# Nanobody design review: YukD

The target is YukD from Eubacteriales, or possibly one domain of it.

Target sequence: MEKILAEISVPAIGKSYDVFLPKSITVAQAIRMLNQVFEGLNTEYFKDASEMFLCDKDNGVIYNPEEQIWETRITNGSKLLLI

Starting nanobody, numbered sequentially along the chain: QVQLVESGGGLVQAGGSLRLSCAASGYTFSIVFVGWYRQAPGKERELVAGIRVRSGSTYYADSVKGRFTISRDNAKNTVYLQMNSLKPEDTAVYYCAAIDVLRRFQEYWGQGTQVTVSS

This is the structural model for those sequences.
Amino acid sequence: MEKILAEISVPAIGKSYDVFLPKSITVAQAIRMLNQVFEGLNTEYFKDASEMFLCDKDNGVIYNPEEQIWETRITNGSKLLLI
Amino acid sequence: QVQLVESGGGLVQAGGSLRLSCAASGYTFSIVFVGWYRQAPGKERELVAGIRVRSGSTYYADSVKGRFTISRDNAKNTVYLQMNSLKPEDTAVYYCAAIDVLRRFQEYWGQGTQVTVSS
């Protein structure tokens, strides 16, 4: 499975993580995957993945949840926000 | 359809304050996120602050944290950006944008309001 390596900043917990994202999953699936990792840290904020967004950290573009990662501009070295 | 109109921009001296408004009209019931963006001449547009409509959770860029506050008045369908302790580097056109999930993922953008901070 092809993957990309992205840095994901999570403002709700004040930390950033290097994460491998499979290219073939949707942005929505990526958010759910990330949300499961963080739910144990702050259950109220991460409770509903459908209210969360993945966006480009530099220009603020919010990625369409229905697109697969390979369909977006997300690539190796991308800096992303989970908000 | 959703229409967004920004207001409240202007010229202000460094250290001053402005309050931007983003008034939404049309079918706004499925808006889930509203963000304030800015674009300075020769620079890329950046997300400055955002608010999740349902939870009320907020986001701020590091460059404005502690100085800017985003808030929402549900009754008026209006999102505000209170900008305090303004600096010349805050000079930009400020845009609001809204994310609608009714017909999948749809972005709506306002036309922008100029903020100019003189030293």

All structures here are predicted, and every binding outcome is scored from their interfaces rather than measured.

## 1. R54->D

In the starting design, the first template, CDR2 residue R54 rests against the target's E51. Mutating it to aspartate gives a predicted loss, and the template stays. The model finds no reliable placement for the variant, perhaps because an acid now faces an acid.

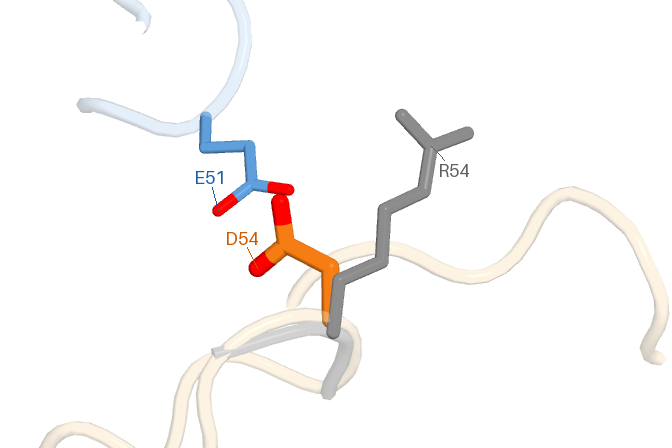
R54->D near target E51, laid onto the earlier pose, with the old side chain gray, the new one orange and target residues blue. In every panel, a dashed line is a polar contact in that particular model; the text goes by what most predictions agree on, which may be fewer bonds.

## 2. I31->K and S57->Y

I31 in CDR1 has no consistent contact, while S57 in CDR2 lies against target Y45. The double mutant is far superior by the score and becomes the template.

K31 grazes target D48, and Y57 covers target E44 and Y45. Nanobody V101 picks up target F53 and P65, while V32 leaves F53 and R104 loses its salt bridge to target E66. A larger aromatic surface and a positive charge near acids could both help, but this step cannot separate them.

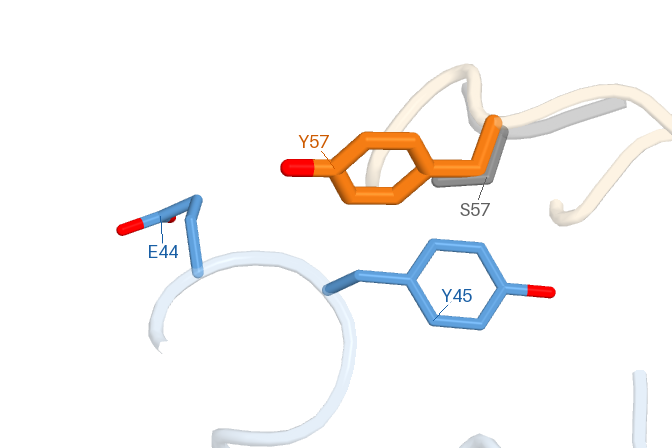
S57->Y with target E44 and Y45.

## 3. V32->T, R54->D and S55->H

V32 in CDR1 now makes no lasting contact. In CDR2, R54 forms salt bridges with target D48 and E51, and S55 brushes E51. The triple mutant outperforms the template in silico and replaces it.

The pose shifts. T32 and D54 have no steady partners, and H55 just reaches target K47. Nanobody K31 gains a salt bridge to E51, and framework L47 meets target G60 and the D58 backbone, while F33 leaves target I62 and R52 leaves Y45. K31 may be taking over the charge pairing, which would explain why D54 is tolerated here, unlike in step 1. No single mutation can be credited.

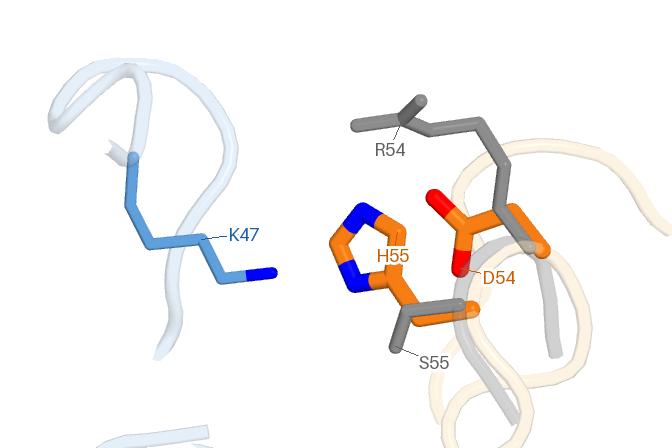
R54->D and S55->H with target K47, the old binder laid onto the new pose.

## 4. V101->T

V101 in CDR3 touches target E51 and F53. With threonine, the score is essentially unchanged, so valine stays. T101 keeps E51 but loses F53, suggesting that this hydrophobic contact contributes little.

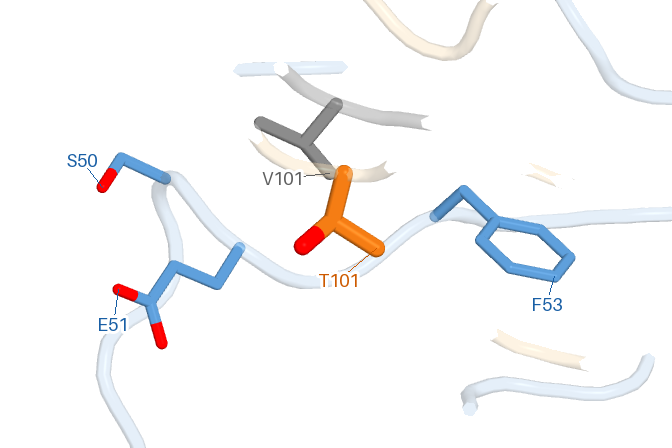
V101->T with target S50, E51 and F53.

## 5. R52->I

R52 in CDR2 hydrogen-bonds to the backbone of target E51 and I83 and lies against F53 and I83. The isoleucine variant is far less likely to bind, by the model, and is dropped. No dependable pose emerges. Isoleucine's side chain cannot donate hydrogen bonds, which probably removes an anchor.

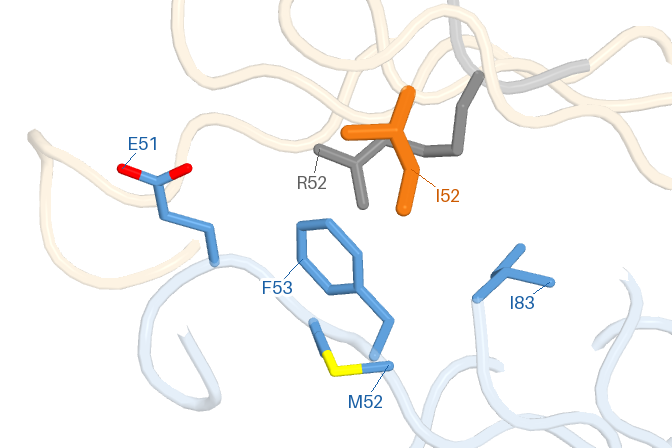
R52->I with target E51, M52, F53 and I83.

## 6. Y57->S

Nanobody Y57 now sits against target P11, A12 and K47. Restoring serine brings a large predicted loss, so tyrosine remains. S57 contacts target Y45 instead, as does nanobody H55. Serine seems too small to cover the P11 and A12 loop, supporting a role for the ring introduced in step 2.

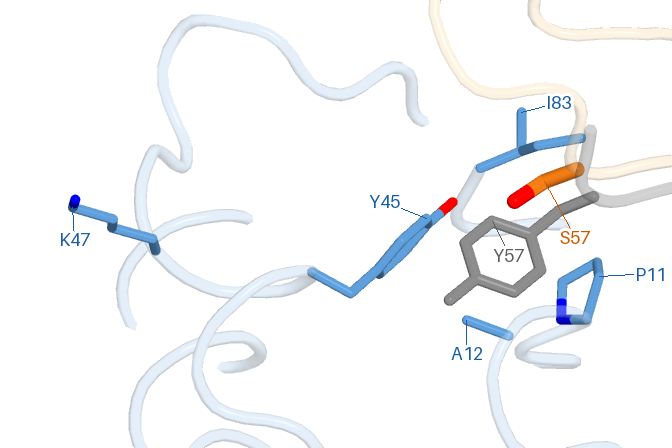
Y57->S with target P11, A12, Y45 and K47.

## 7. K31->I

Nanobody K31 leans on target E51 and forms a salt bridge with it. The predicted effect of restoring isoleucine is strongly negative, and lysine is kept. The variant has no settled pose, plausibly because E51 loses its charged partner. Both mutations from step 2 therefore appear to matter in this template.

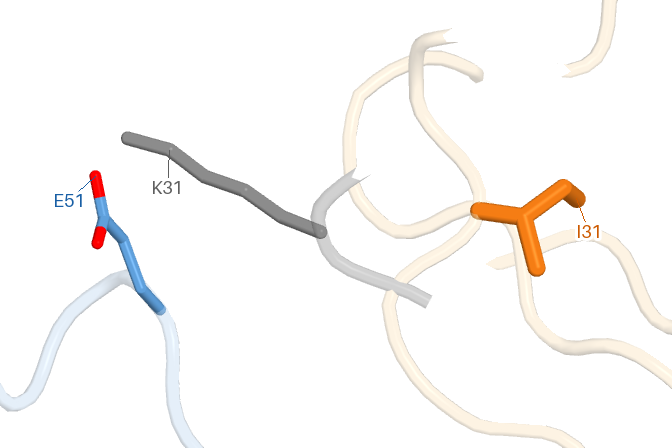
K31->I near target E51, with the variant laid onto the earlier pose.

## 8. Y57->W

Nanobody Y57, in contact with target P11, A12 and K47, is mutated to tryptophan. The result is a predicted gain and a new template.

W57 keeps P11 and A12 and trades K47 for target M52 and I83. The larger ring probably buries more of this nonpolar patch. That apparently outweighs nanobody I99 leaving target F53, and nanobody D54 coming close to the like-charged E51.

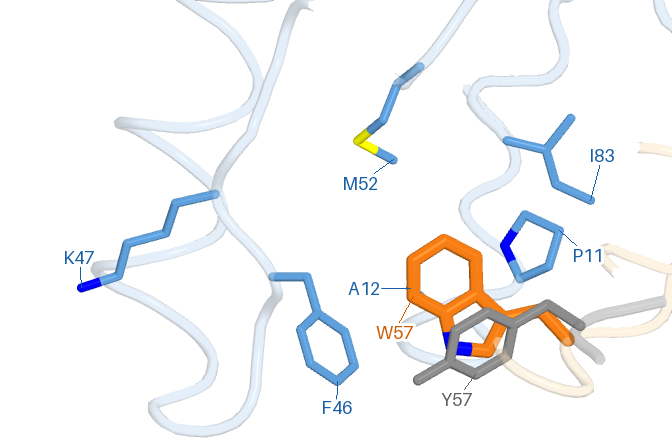
Y57->W with target P11, A12, K47, M52 and I83.

## 9. Y59->T

Y59 in CDR2 hydrogen-bonds to the backbone of target K57 and rests on K57 and L81. Threonine underperforms in silico and is not adopted. The nanobody docks differently, with T59 touching target A12 and hydrogen-bonding to its backbone and to N42. The short side chain likely lacks the reach to support the template's pose.

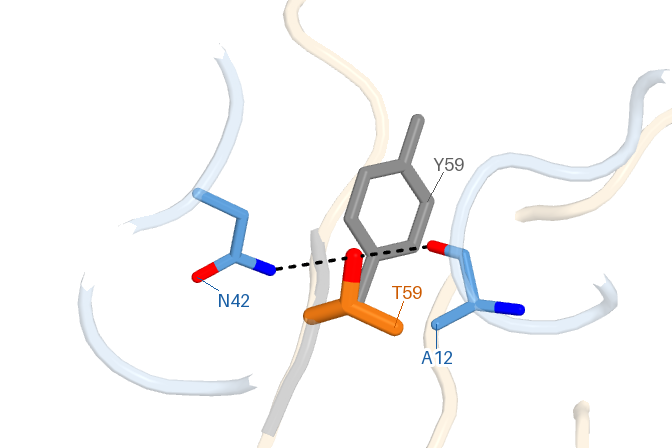
Y59->T with target A12 and N42, the old binder laid onto the new pose.

## 10. R52->N, H55->S and W57->Y

In CDR2, R52 bonds to the target's E51 backbone and touches I83, H55 has no stable contact, and W57 covers target P11, A12, M52 and I83. This combination is inferior by the score, and the template holds.

N52 bonds to the E51 and I83 backbones, S55 stays free, and Y57 returns to P11, A12 and K47, hydrogen-bonding to the last. Nanobody F33 gains target I62 and framework Y37 gains G60. In CDR3, however, V101 loses E51 and F105 loses M52 and F53, a trade that may be unfavorable.

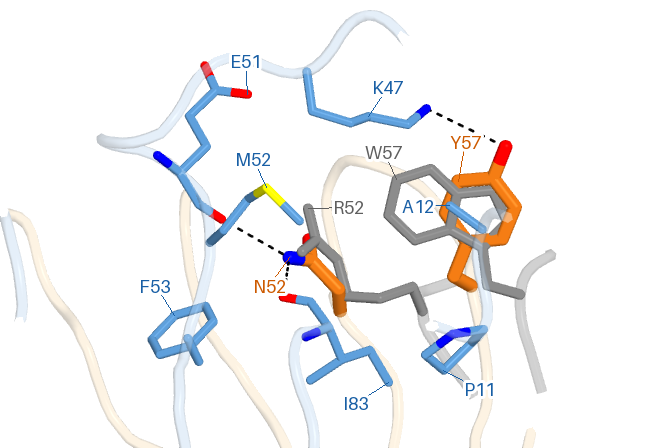
W57->Y and R52->N with target P11, A12, K47, E51 and I83.

## 11. H55->S and W57->K

Nanobody H55 has no regular partner, while W57 spans target P11, A12, M52 and I83. Mutating both makes the design much less likely to bind, by the model, and neither change is kept. Its placement becomes uncertain. A flexible, charged lysine is probably a poor match for the nonpolar patch, though S55 may share responsibility.

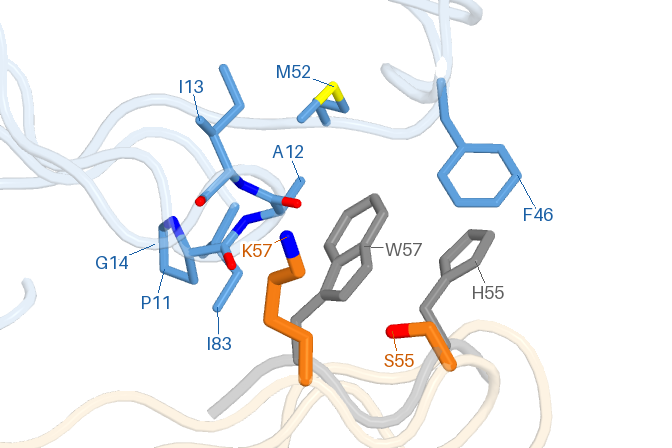
W57->K and H55->S, laid onto the earlier pose, with target P11, A12, M52 and I83.

## 12. R52->N, W57->Y and V101->T

Nanobody R52 holds the target's E51 backbone and I83, W57 covers the patch around P11 and M52, and V101 touches E51. The predicted effect is roughly neutral, leaving the template in place.

N52 bonds to the E51 and I83 backbones and touches F53 and I83. Y57 meets target P11, A12 and K47, and T101 moves to P65. Nanobody F33 and Y37 gain contacts as in step 10, while F105 loses M52 and F53 and K31 no longer lies against E51. These exchanges seem to balance, so arginine is not indispensable at position 52.

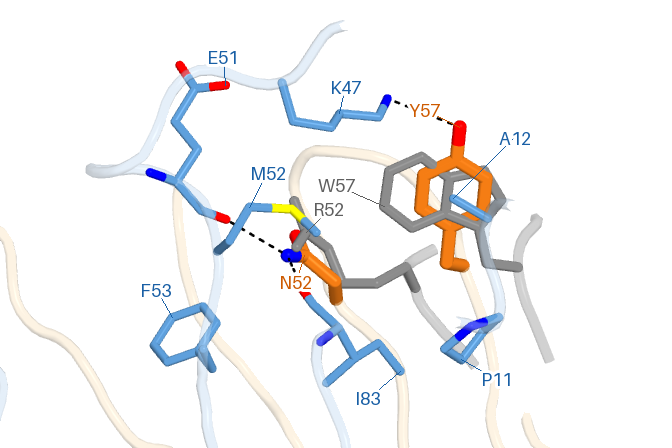
W57->Y and R52->N with target P11, A12, K47, E51, F53 and I83.

## 13. R52->N and H55->S

The mutations replace nanobody R52, which contacts the target's E51 backbone and I83, and H55, which has no fixed partner. The pair is far inferior by the score and is set aside.

N52 bonds to both backbone sites, S55 touches target K47, and nanobody F33 and Y37 again gain contacts. W57 and F105 both lose target M52, and V101 loses E51. Step 10 differs only in having Y57 and suffers less, so tryptophan's advantage may depend on its CDR2 neighbors.

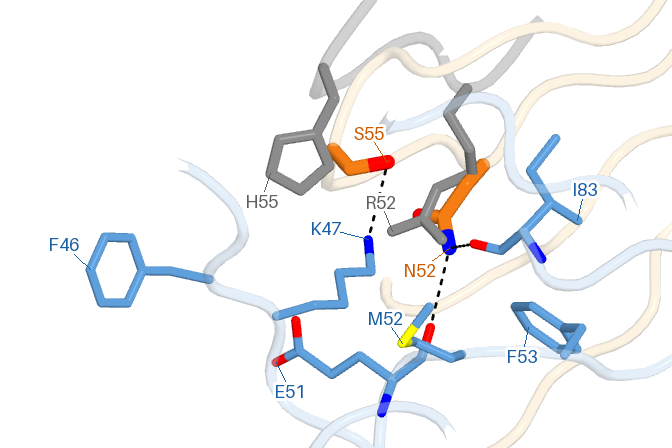
R52->N and H55->S with target K47, E51, M52 and I83.

## 14. F29->T and R52->N

F29 in CDR1 makes no steady target contact, while R52 engages the target's E51 backbone and I83. Together the mutations give a predicted loss, and the template is retained.

T29 stays off the target, and N52 preserves both arginine contacts. Nanobody F33 and Y37 gain I62 and G60, but W57 loses P11, V101 loses E51 and F105 loses M52. Similar rearrangements accompany every N52 variant, suggesting that the shorter side chain reseats the nanobody, although it is never tested alone.

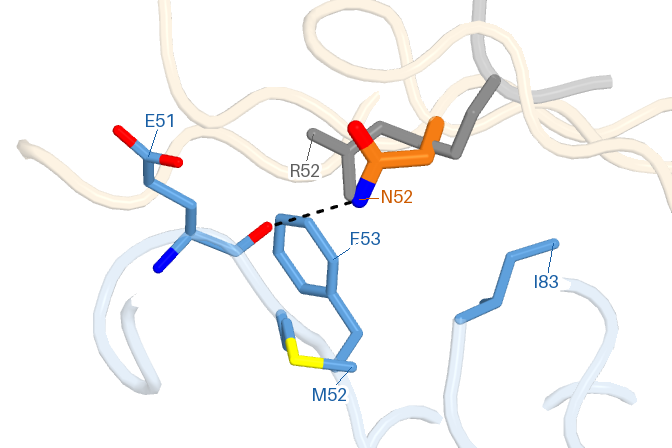
R52->N with target E51, M52, F53 and I83.

## 15. F29->T and V34->L

Neither of these CDR1 residues consistently touches the target. The double mutant underperforms in silico and is not carried forward. T29 and L34 also stay clear, while nanobody R52 gains a bond to the target's I83 backbone and E107 reaches target I62. The contacts do not explain the loss; altered packing beneath CDR1 is one possibility.

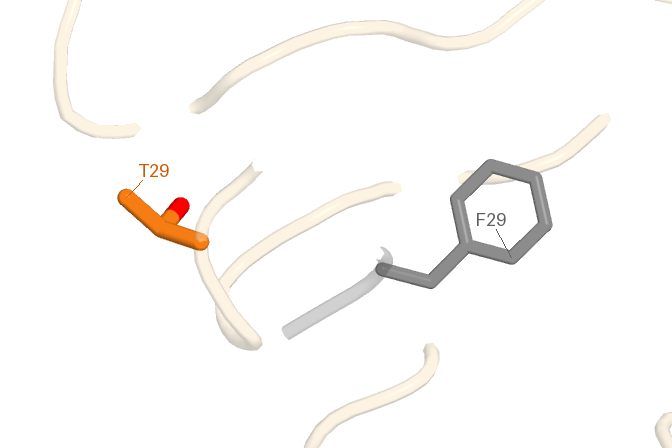
F29->T, the old binder laid onto the new pose, with no target residue close enough to draw.

## 16. F33->Y

F33 in CDR1 lies against target F53 and I83. With tyrosine, the predicted effect is negative, so phenylalanine stays. Y33 keeps both contacts, and nanobody Y37 gains target G60. The contacts offer no clear cause, though a hydroxyl may be costly to bury in this hydrophobic spot.

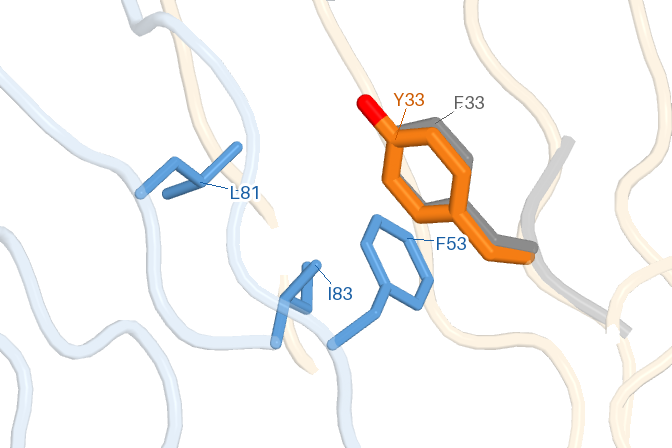
F33->Y with target F53, L81 and I83.

## The resulting design

The best design is the template from step 8, carrying I31->K, V32->T, R54->D, S55->H and S57->W. It is far superior to the start by the score, and the model is confident in its interface.

Final sequence: QVQLVESGGGLVQAGGSLRLSCAASGYTFSKTFVGWYRQAPGKERELVAGIRVDHGWTYYADSVKGRFTISRDNAKNTVYLQMNSLKPEDTAVYYCAAIDVLRRFQEYWGQGTQVTVSS

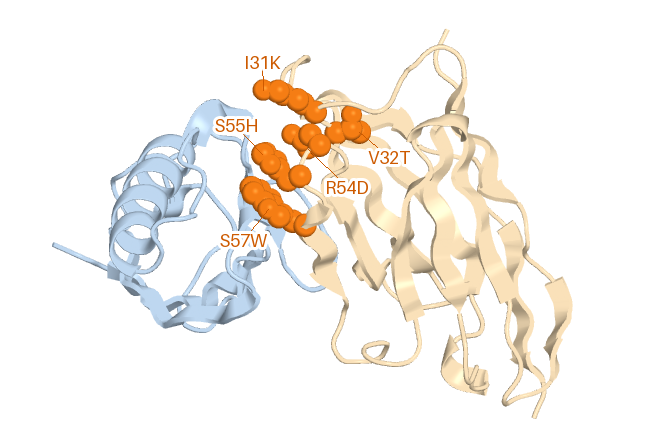
The whole final complex, with the target pale blue, the nanobody pale orange and side chains that differ from the start as orange spheres.

## What this target wants from a binder

The predictions favor a positive charge at nanobody position 31 to pair with target E51, and a hydrogen-bond donor at 52 for the E51 backbone. Arginine is the safest choice there, as asparagine only breaks even in one combination.

They also favor aromatic coverage of the target's nonpolar surface: phenylalanine at 33 on F53 and I83, a large ring at 57 on P11 and A12, and tyrosine at 59 on target K57 and L81. Alongside R52 and H55, tryptophan does best at 57, also reaching M52 and I83. Nanobody L47, I99 and F105 add contacts but remain untested, while position 101 accepts valine or threonine.

By the model, the choices to avoid are isoleucine at 31 or 52, serine at 57, threonine at 59 and tyrosine at 33. K57, S55 and T29 in the nanobody are suspect, though seen only in losing combinations. An acid at 54 appears tolerable only with accompanying changes, probably including a lysine to satisfy target E51.